# Mutating an antibody interface against BolA

The surface this antibody Fv covers on BolA, a cell division protein from Gammaproteobacteria, is a patch of helix, loop and strand that mixes charged and nonpolar side chains. Structures and binding outcomes alike are predictions from modelled interfaces, not measurements.

Target sequence: METNQVETLLKDALSLDEIIVKANGSHYEVIAVGTCFDGLRRLKREQLIYGPLMDTIKDGTIHAVSIRAFTPDEWQKERKFILPQ

Starting design: VH: EVQLVESGGGLVQPGGSLRLSCAASGFTFSLKAMSWVRQAPGKGLEWVSLILYNGIAYYADSVKGRFIISRDNSKNTLYLQMNSLRAEDTAVYYCARVGAYPAMMVWGQGTTVTVSS VL: DIQLTQSPSFLSASVGDRVTITCRASQGVGKRLAWYQQKPGKAPKLLIYGASNLQSGVPSRFSGSGSGTEFKLTISSLQPEDFATYYCQQSRSLSSITFGQGTRLEIK

The prefixes H: and L: mark the binder's heavy and light chains, and unprefixed residues belong to BolA. Numbering runs sequentially along each chain.

## 1. H:L52I + H:G99S

In silico, H:L52I + H:G99S looks like an upgrade and is carried forward. In CDR-H2, H:Leu52 only grazes Ala13 and Cys36, whereas isoleucine packs against Leu14. In CDR-H3, the glycine's backbone hydrogen bond to Ser15 gives way to a serine hydrogen bond to Asp12. Backbone bonds also form from H:Ala33 to Asp12 and from H:Tyr53 to Ala13, suggesting a closer fit to this helix, though neither mutation can be credited alone.

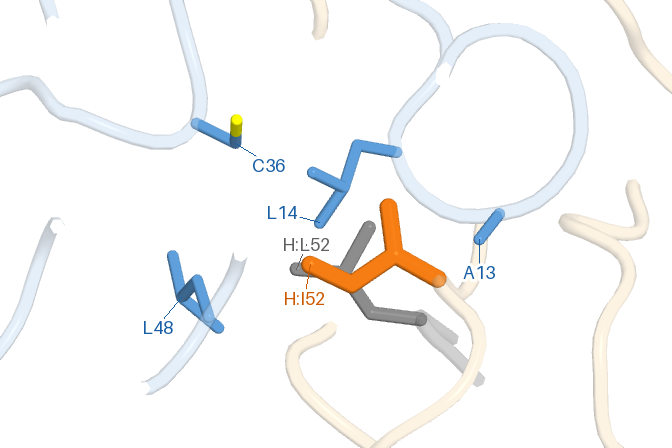
H:L52I with Ala13, Leu14, Cys36 and Leu48, showing the old side chain in gray, the new in orange and target residues in blue. Each close-up shows one of several predicted models, with close polar atoms joined by dashes; some don't hold up in repeat predictions, and the text doesn't count them.

## 2. H:Y53F + H:S99N + H:A100D

After H:Y53F + H:S99N + H:A100D, predicted affinity falls far below that of the best design so far. The original residues bond to the Leu48 backbone, bond to Asp12 and pack on Lys11, respectively. The variant cannot be placed reliably, so the cause is unresolved.

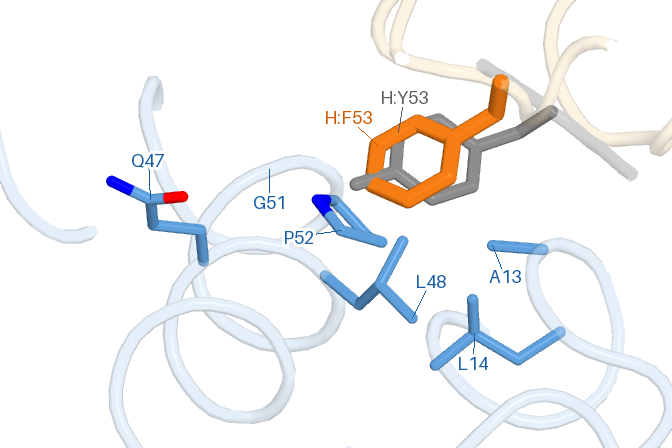
H:Y53F with Ala13, Leu14, Leu48, Gly51 and Pro52.

## 3. H:L50V

With H:L50V, binding is expected to decrease sharply. This CDR-H2 leucine only brushes Ser15, yet the valine variant has no dependable binding position. So marginal a contact does not explain the loss.

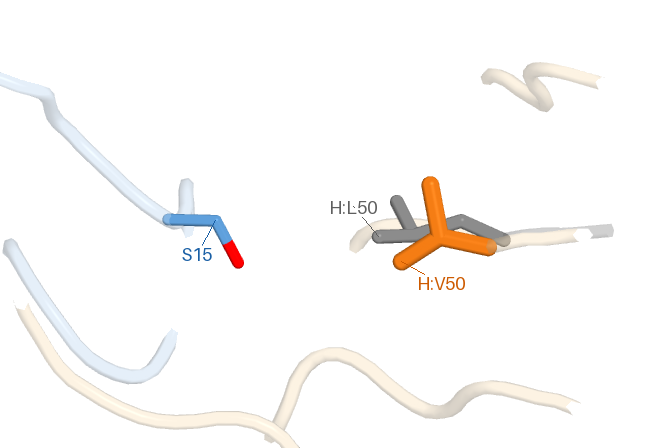
H:L50V beside Ser15.

## 4. H:Y58F + H:V98T + H:A100S

Modelled together, H:Y58F + H:V98T + H:A100S improve the binder and are kept. H:Phe58 in CDR-H2 packs on Cys36, which tyrosine hardly reaches. Position H:98 stays at the fringe of Asp12 and Ser15, while H:Ser100 preserves alanine's packing on Lys11. H:Ser99 adds a backbone bond to Ser15. Better nonpolar contact at Cys36 may contribute, but is not tested separately.

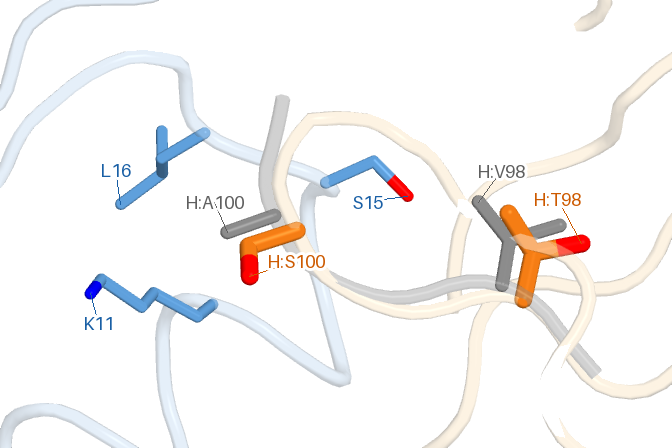
H:A100S and H:V98T with Lys11, Ser15 and Leu16.

## 5. H:I56H + H:T98V + L:L94A

H:I56H + H:T98V + L:L94A brings a predicted loss in affinity. H:Ile56 packs on Leu48, but the more polar histidine finds no lasting contact. H:98 remains peripheral. In CDR-L3, L:Ala94 keeps its backbone bond to Thr35 and packs there instead of on Cys36. Losing two hydrophobic contacts plausibly accounts for the decline.

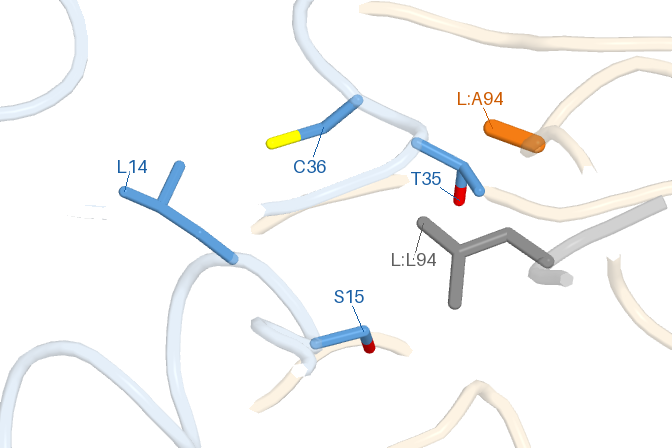
L:L94A with Leu14, Ser15, Thr35 and Cys36.

## 6. L:L94P

With L:L94P, binding is expected to stay about level, and the leucine is retained. Proline gives up the Thr35 bond and Cys36 contact to pack on Ser15. CDR-H2 gains packing on Ser15 and Leu48, but the salt bridge from L:Arg32 to Asp17 is among the contacts lost. The changes appear to cancel.

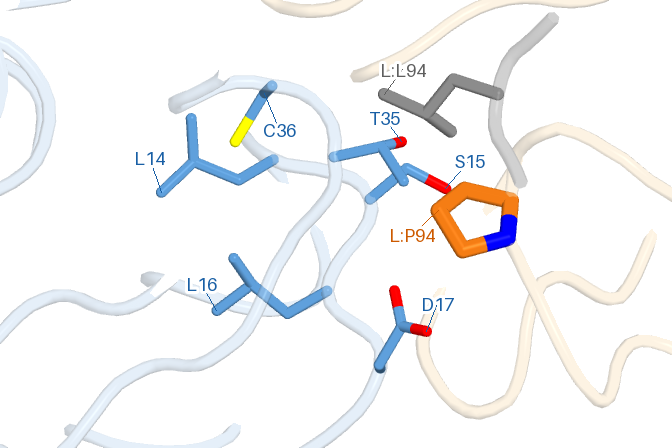
L:L94P with Ser15, Leu16, Asp17, Thr35 and Cys36.

## 7. H:L31W + H:K32Y + L:S93L

Computationally, H:L31W + H:K32Y + L:S93L is a severe downgrade. In CDR-H1, H:Leu31 packs on Leu9 and Pro52, and H:Lys32 on Asp12; L:Ser93 rests against Thr35. All three replacements are bulkier, and one removes a positive charge beside an acid. Either could matter, but no convincing complex emerges to show it.

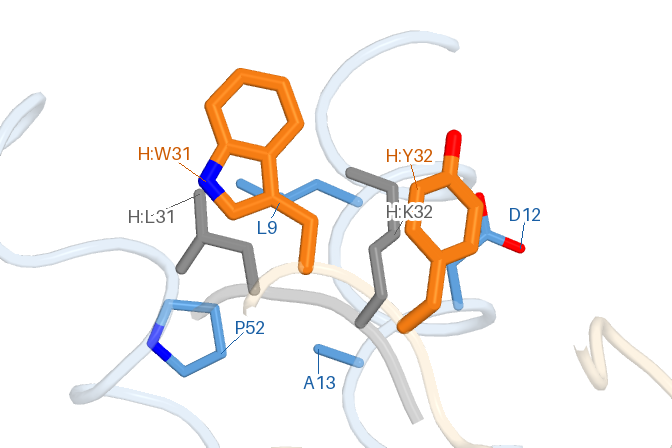
H:L31W and H:K32Y with Leu9, Asp12, Ala13 and Pro52.

## 8. H:Y53F + H:M105S

After H:Y53F + H:M105S, the binder is predicted to lose affinity. Phenylalanine keeps the contacts with Ala13, Leu14, Gly51 and Pro52, but neither packs on Leu48 nor bonds to its backbone. H:105 makes no persistent target contact in either form. The missing hydroxyl is the likelier cause, although an indirect effect of H:M105S remains possible.

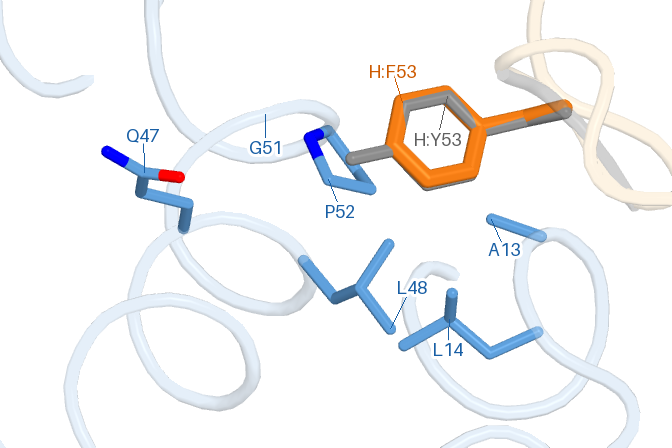
H:Y53F among Ala13, Leu14, Leu48, Gly51 and Pro52.

## 9. L:S95P

With L:S95P, binding is expected to increase, and the mutation is carried forward. Neither residue holds a contact with BolA. Elsewhere, H:Leu50 gains packing on Ser15, and H:Ile52 and H:Asn54 on Leu48, while the Asp17 salt bridge is lost. Candidate 6 shows the same shifts without benefit, so they cannot fully explain this one. Proline may favorably restrain CDR-L3.

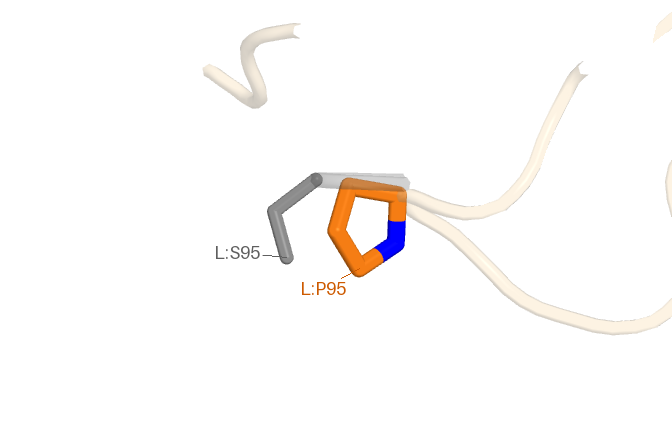
L:S95P, with no target residue near enough to draw.

## 10. H:Y53F

Modelled alone, H:Y53F is a downgrade. The ring retains all five packing partners, but the hydrogen bond to the Leu48 backbone disappears, as does H:Asn54's packing on Leu48. A new backbone bond from H:Leu31 to Ala13 evidently does not compensate. This isolates the tyrosine hydroxyl as useful, probably because it satisfies a backbone polar group amid nonpolar packing.

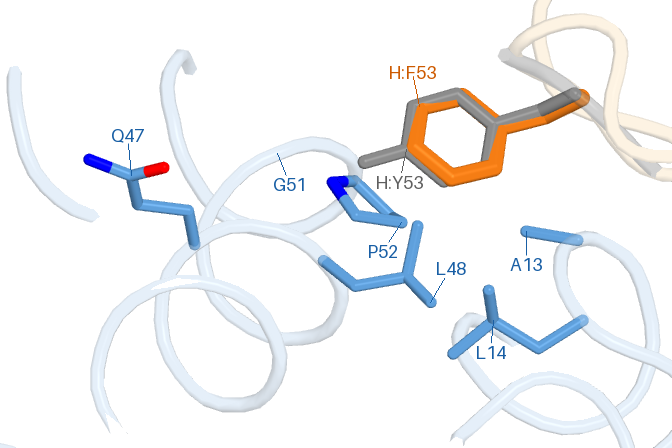
H:Y53F against Ala13, Leu14, Leu48, Gly51 and Pro52.

## 11. H:L31E + H:L50I + H:T98N

H:L31E + H:L50I + H:T98N causes a large predicted loss in affinity. H:Leu31 lies lightly against Asp12, Ala13 and Pro52, whereas glutamate brings a negative charge close to Asp55. H:Ile50 loosens the packing on Ser15, and H:Asn98 stays marginal. Repulsion is a plausible cause, but H:50 also tolerated valine poorly.

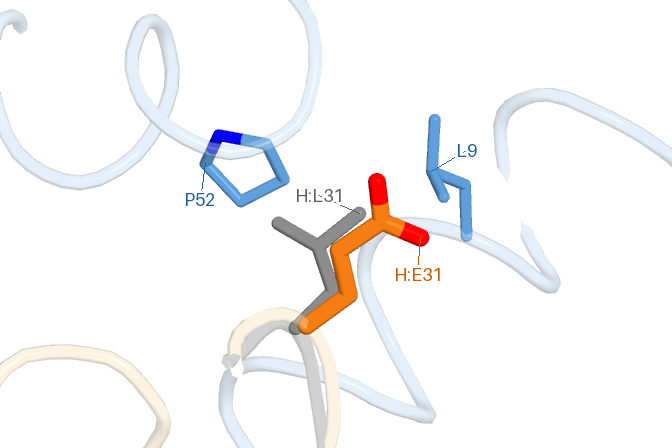
H:L31E with Leu9 and Pro52.

## 12. H:S100P + L:R32Y + L:L94H

With H:S100P + L:R32Y + L:L94H, binding is expected to decrease. Proline still packs on Lys11 but, lacking an amide hydrogen, loses serine's backbone bond to Asp12. In CDR-L1, tyrosine keeps arginine's contacts with Asp17 but not its salt bridge to Glu18. L:His94 preserves the Thr35 bond. The two lost polar interactions may share responsibility.

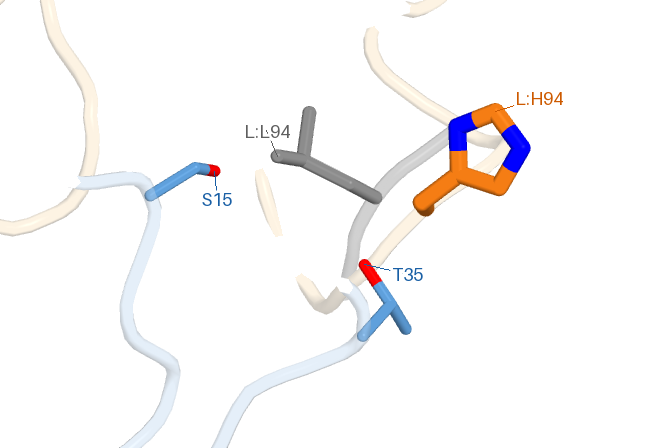
L:L94H with Ser15 and Thr35.

## 13. L:L94P

In silico, L:L94P now looks like an upgrade and is kept. Proline trades the Thr35 backbone bond for packing on Leu16 and Asp17. H:Ser100 gains two hydrogen bonds to the Lys11 backbone, and H:Ile52 replaces H:Leu50 against Ser15. The only sequence difference from candidate 6 is L:Pro95, suggesting that the adjacent prolines shape the loop together.

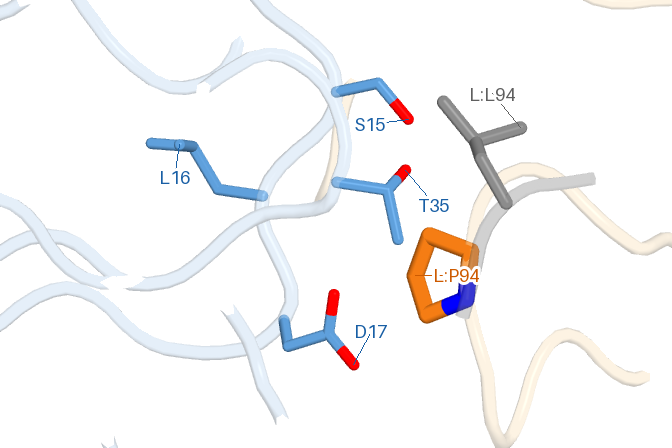
L:L94P with Ser15, Leu16, Asp17 and Thr35.

## 14. H:N54Q

After H:N54Q, predicted affinity drops steeply. Both amides pack on Leu48, but with glutamine, H:Tyr53 loses its bond to that residue's backbone and L:Pro94 leaves Asp17. H:Ile52 gains contact with Cys36. The extra methylene may disturb how the neighboring tyrosine sits.

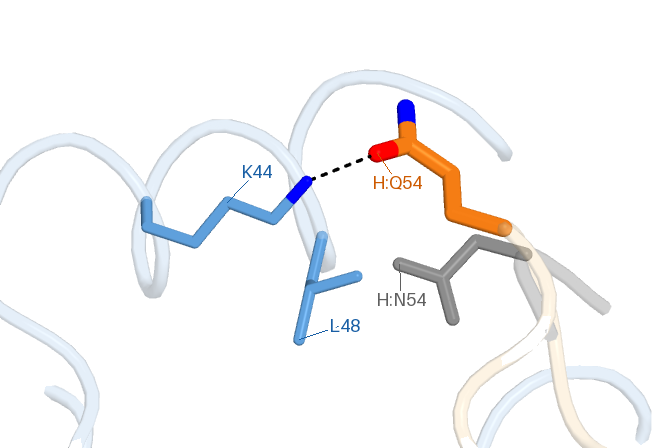
H:N54Q with Lys44 and Leu48.

## 15. H:Y53V

With H:Y53V, binding is expected to weaken greatly. Valine keeps the backbone bond and packing with Ala13 but loses Leu14, Leu48, Gly51 and Pro52, despite a new salt bridge from H:Lys32 to Asp12. The penalty exceeds phenylalanine's, implying that the ring matters as well as the hydroxyl.

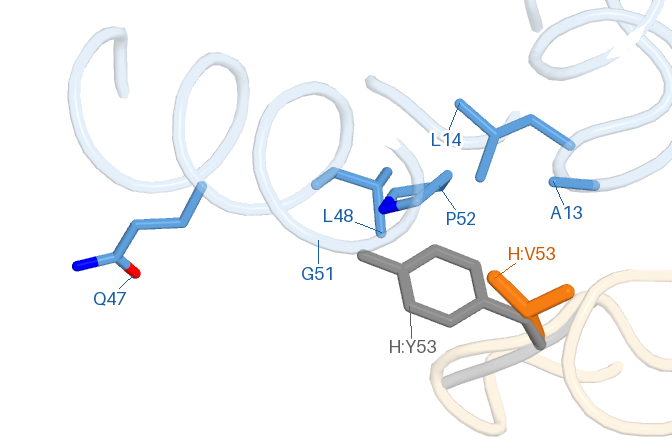
H:Y53V with Ala13, Leu14, Leu48, Gly51 and Pro52.

## 16. H:P102G + L:P95S

Modelled together, H:P102G + L:P95S are a major downgrade. Neither proline presses on BolA, and their replacements make little or no contact. Yet H:Ile52, H:Asn54 and H:Phe58 lose packing on Ser15, Leu48 and Thr35, respectively, while H:Leu31 and L:Arg32 gain contacts. Greater flexibility in both CDR3 loops may unsettle the interface.

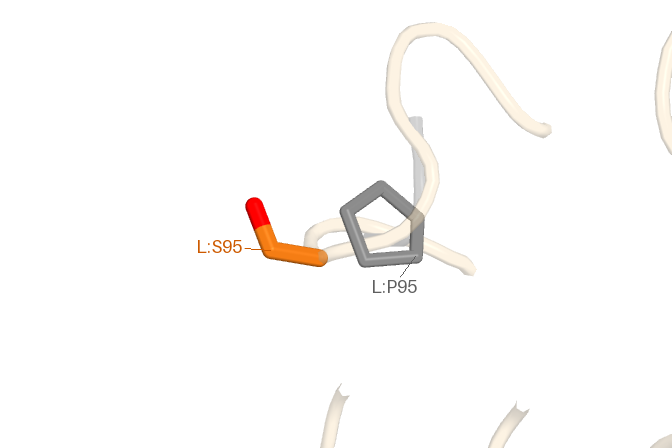
L:P95S, with the old binder laid onto the new pose and no target residue close enough to draw.

## 17. H:Y53S + H:F58L

H:Y53S + H:F58L leads to a large predicted loss in affinity, with no trustworthy bound arrangement. It removes both the ring spanning Ala13 to Pro52 and the ring on Thr35 and Cys36. Serine is presumably too short to put its hydroxyl where tyrosine's sits, though the mutations are not separated.

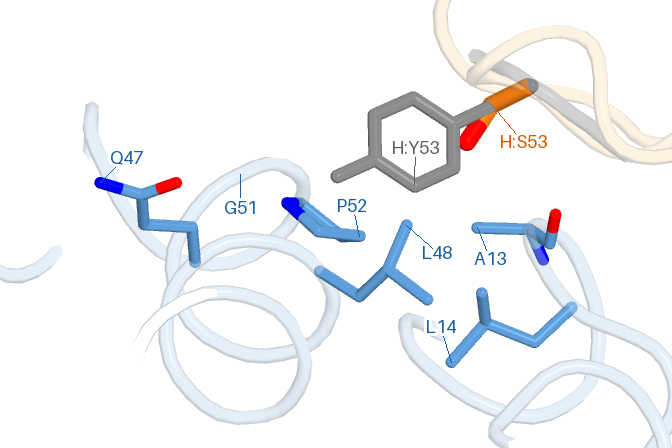
H:Y53S, laid onto the earlier design's pose, with Ala13, Leu14, Leu48, Gly51 and Pro52.

## The resulting design and what BolA favors

Candidate 13 is the best overall, with a confidently modelled interface and far better predicted binding than the start. It carries H:L52I + H:Y58F + H:V98T + H:G99S + H:A100S + L:L94P + L:S95P.

Final design: VH: EVQLVESGGGLVQPGGSLRLSCAASGFTFSLKAMSWVRQAPGKGLEWVSLIIYNGIAFYADSVKGRFIISRDNSKNTLYLQMNSLRAEDTAVYYCARTSSYPAMMVWGQGTTVTVSS VL: DIQLTQSPSFLSASVGDRVTITCRASQGVGKRLAWYQQKPGKAPKLLIYGASNLQSGVPSRFSGSGSGTEFKLTISSLQPEDFATYYCQQSRSPPSITFGQGTRLEIK

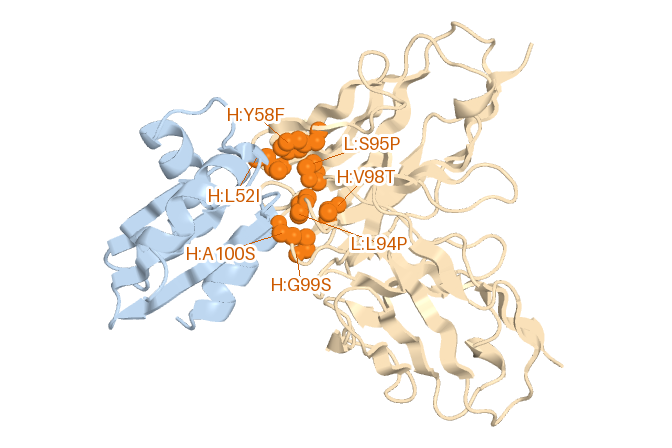
The final complex, with BolA pale blue, the binder pale orange and side chains differing from the start as orange spheres.

The predictions favor tyrosine at H:53 most clearly, its ring packed among Ala13, Leu14, Leu48, Gly51 and Pro52 and its hydroxyl bonded to the Leu48 backbone. Around it, they favor compact H:Asn54 and hydrophobic H:Ile52 and H:Ile56 against Leu48, with H:Phe58 on Thr35 and Cys36.

The stretch from Lys11 to Asp17 appears to suit small hydrogen-bonding residues: H:Ser99 engages Asp12, and H:Ser100 the backbones of Lys11, Leu14 and Leu16. Basic H:Lys32 and L:Arg32 lie against Asp12 and Asp17. Prolines are favored at L:94, on Leu16 and Asp17, and at L:95, which probably acts through loop shape.

The predictions argue against replacing H:Tyr53, lengthening H:Asn54 or shortening H:Leu50. More tentatively, because these changes come in combination, they disfavor added bulk in CDR-H1, an acid at H:31 near Asp55, and removing prolines from the CDR3 loops.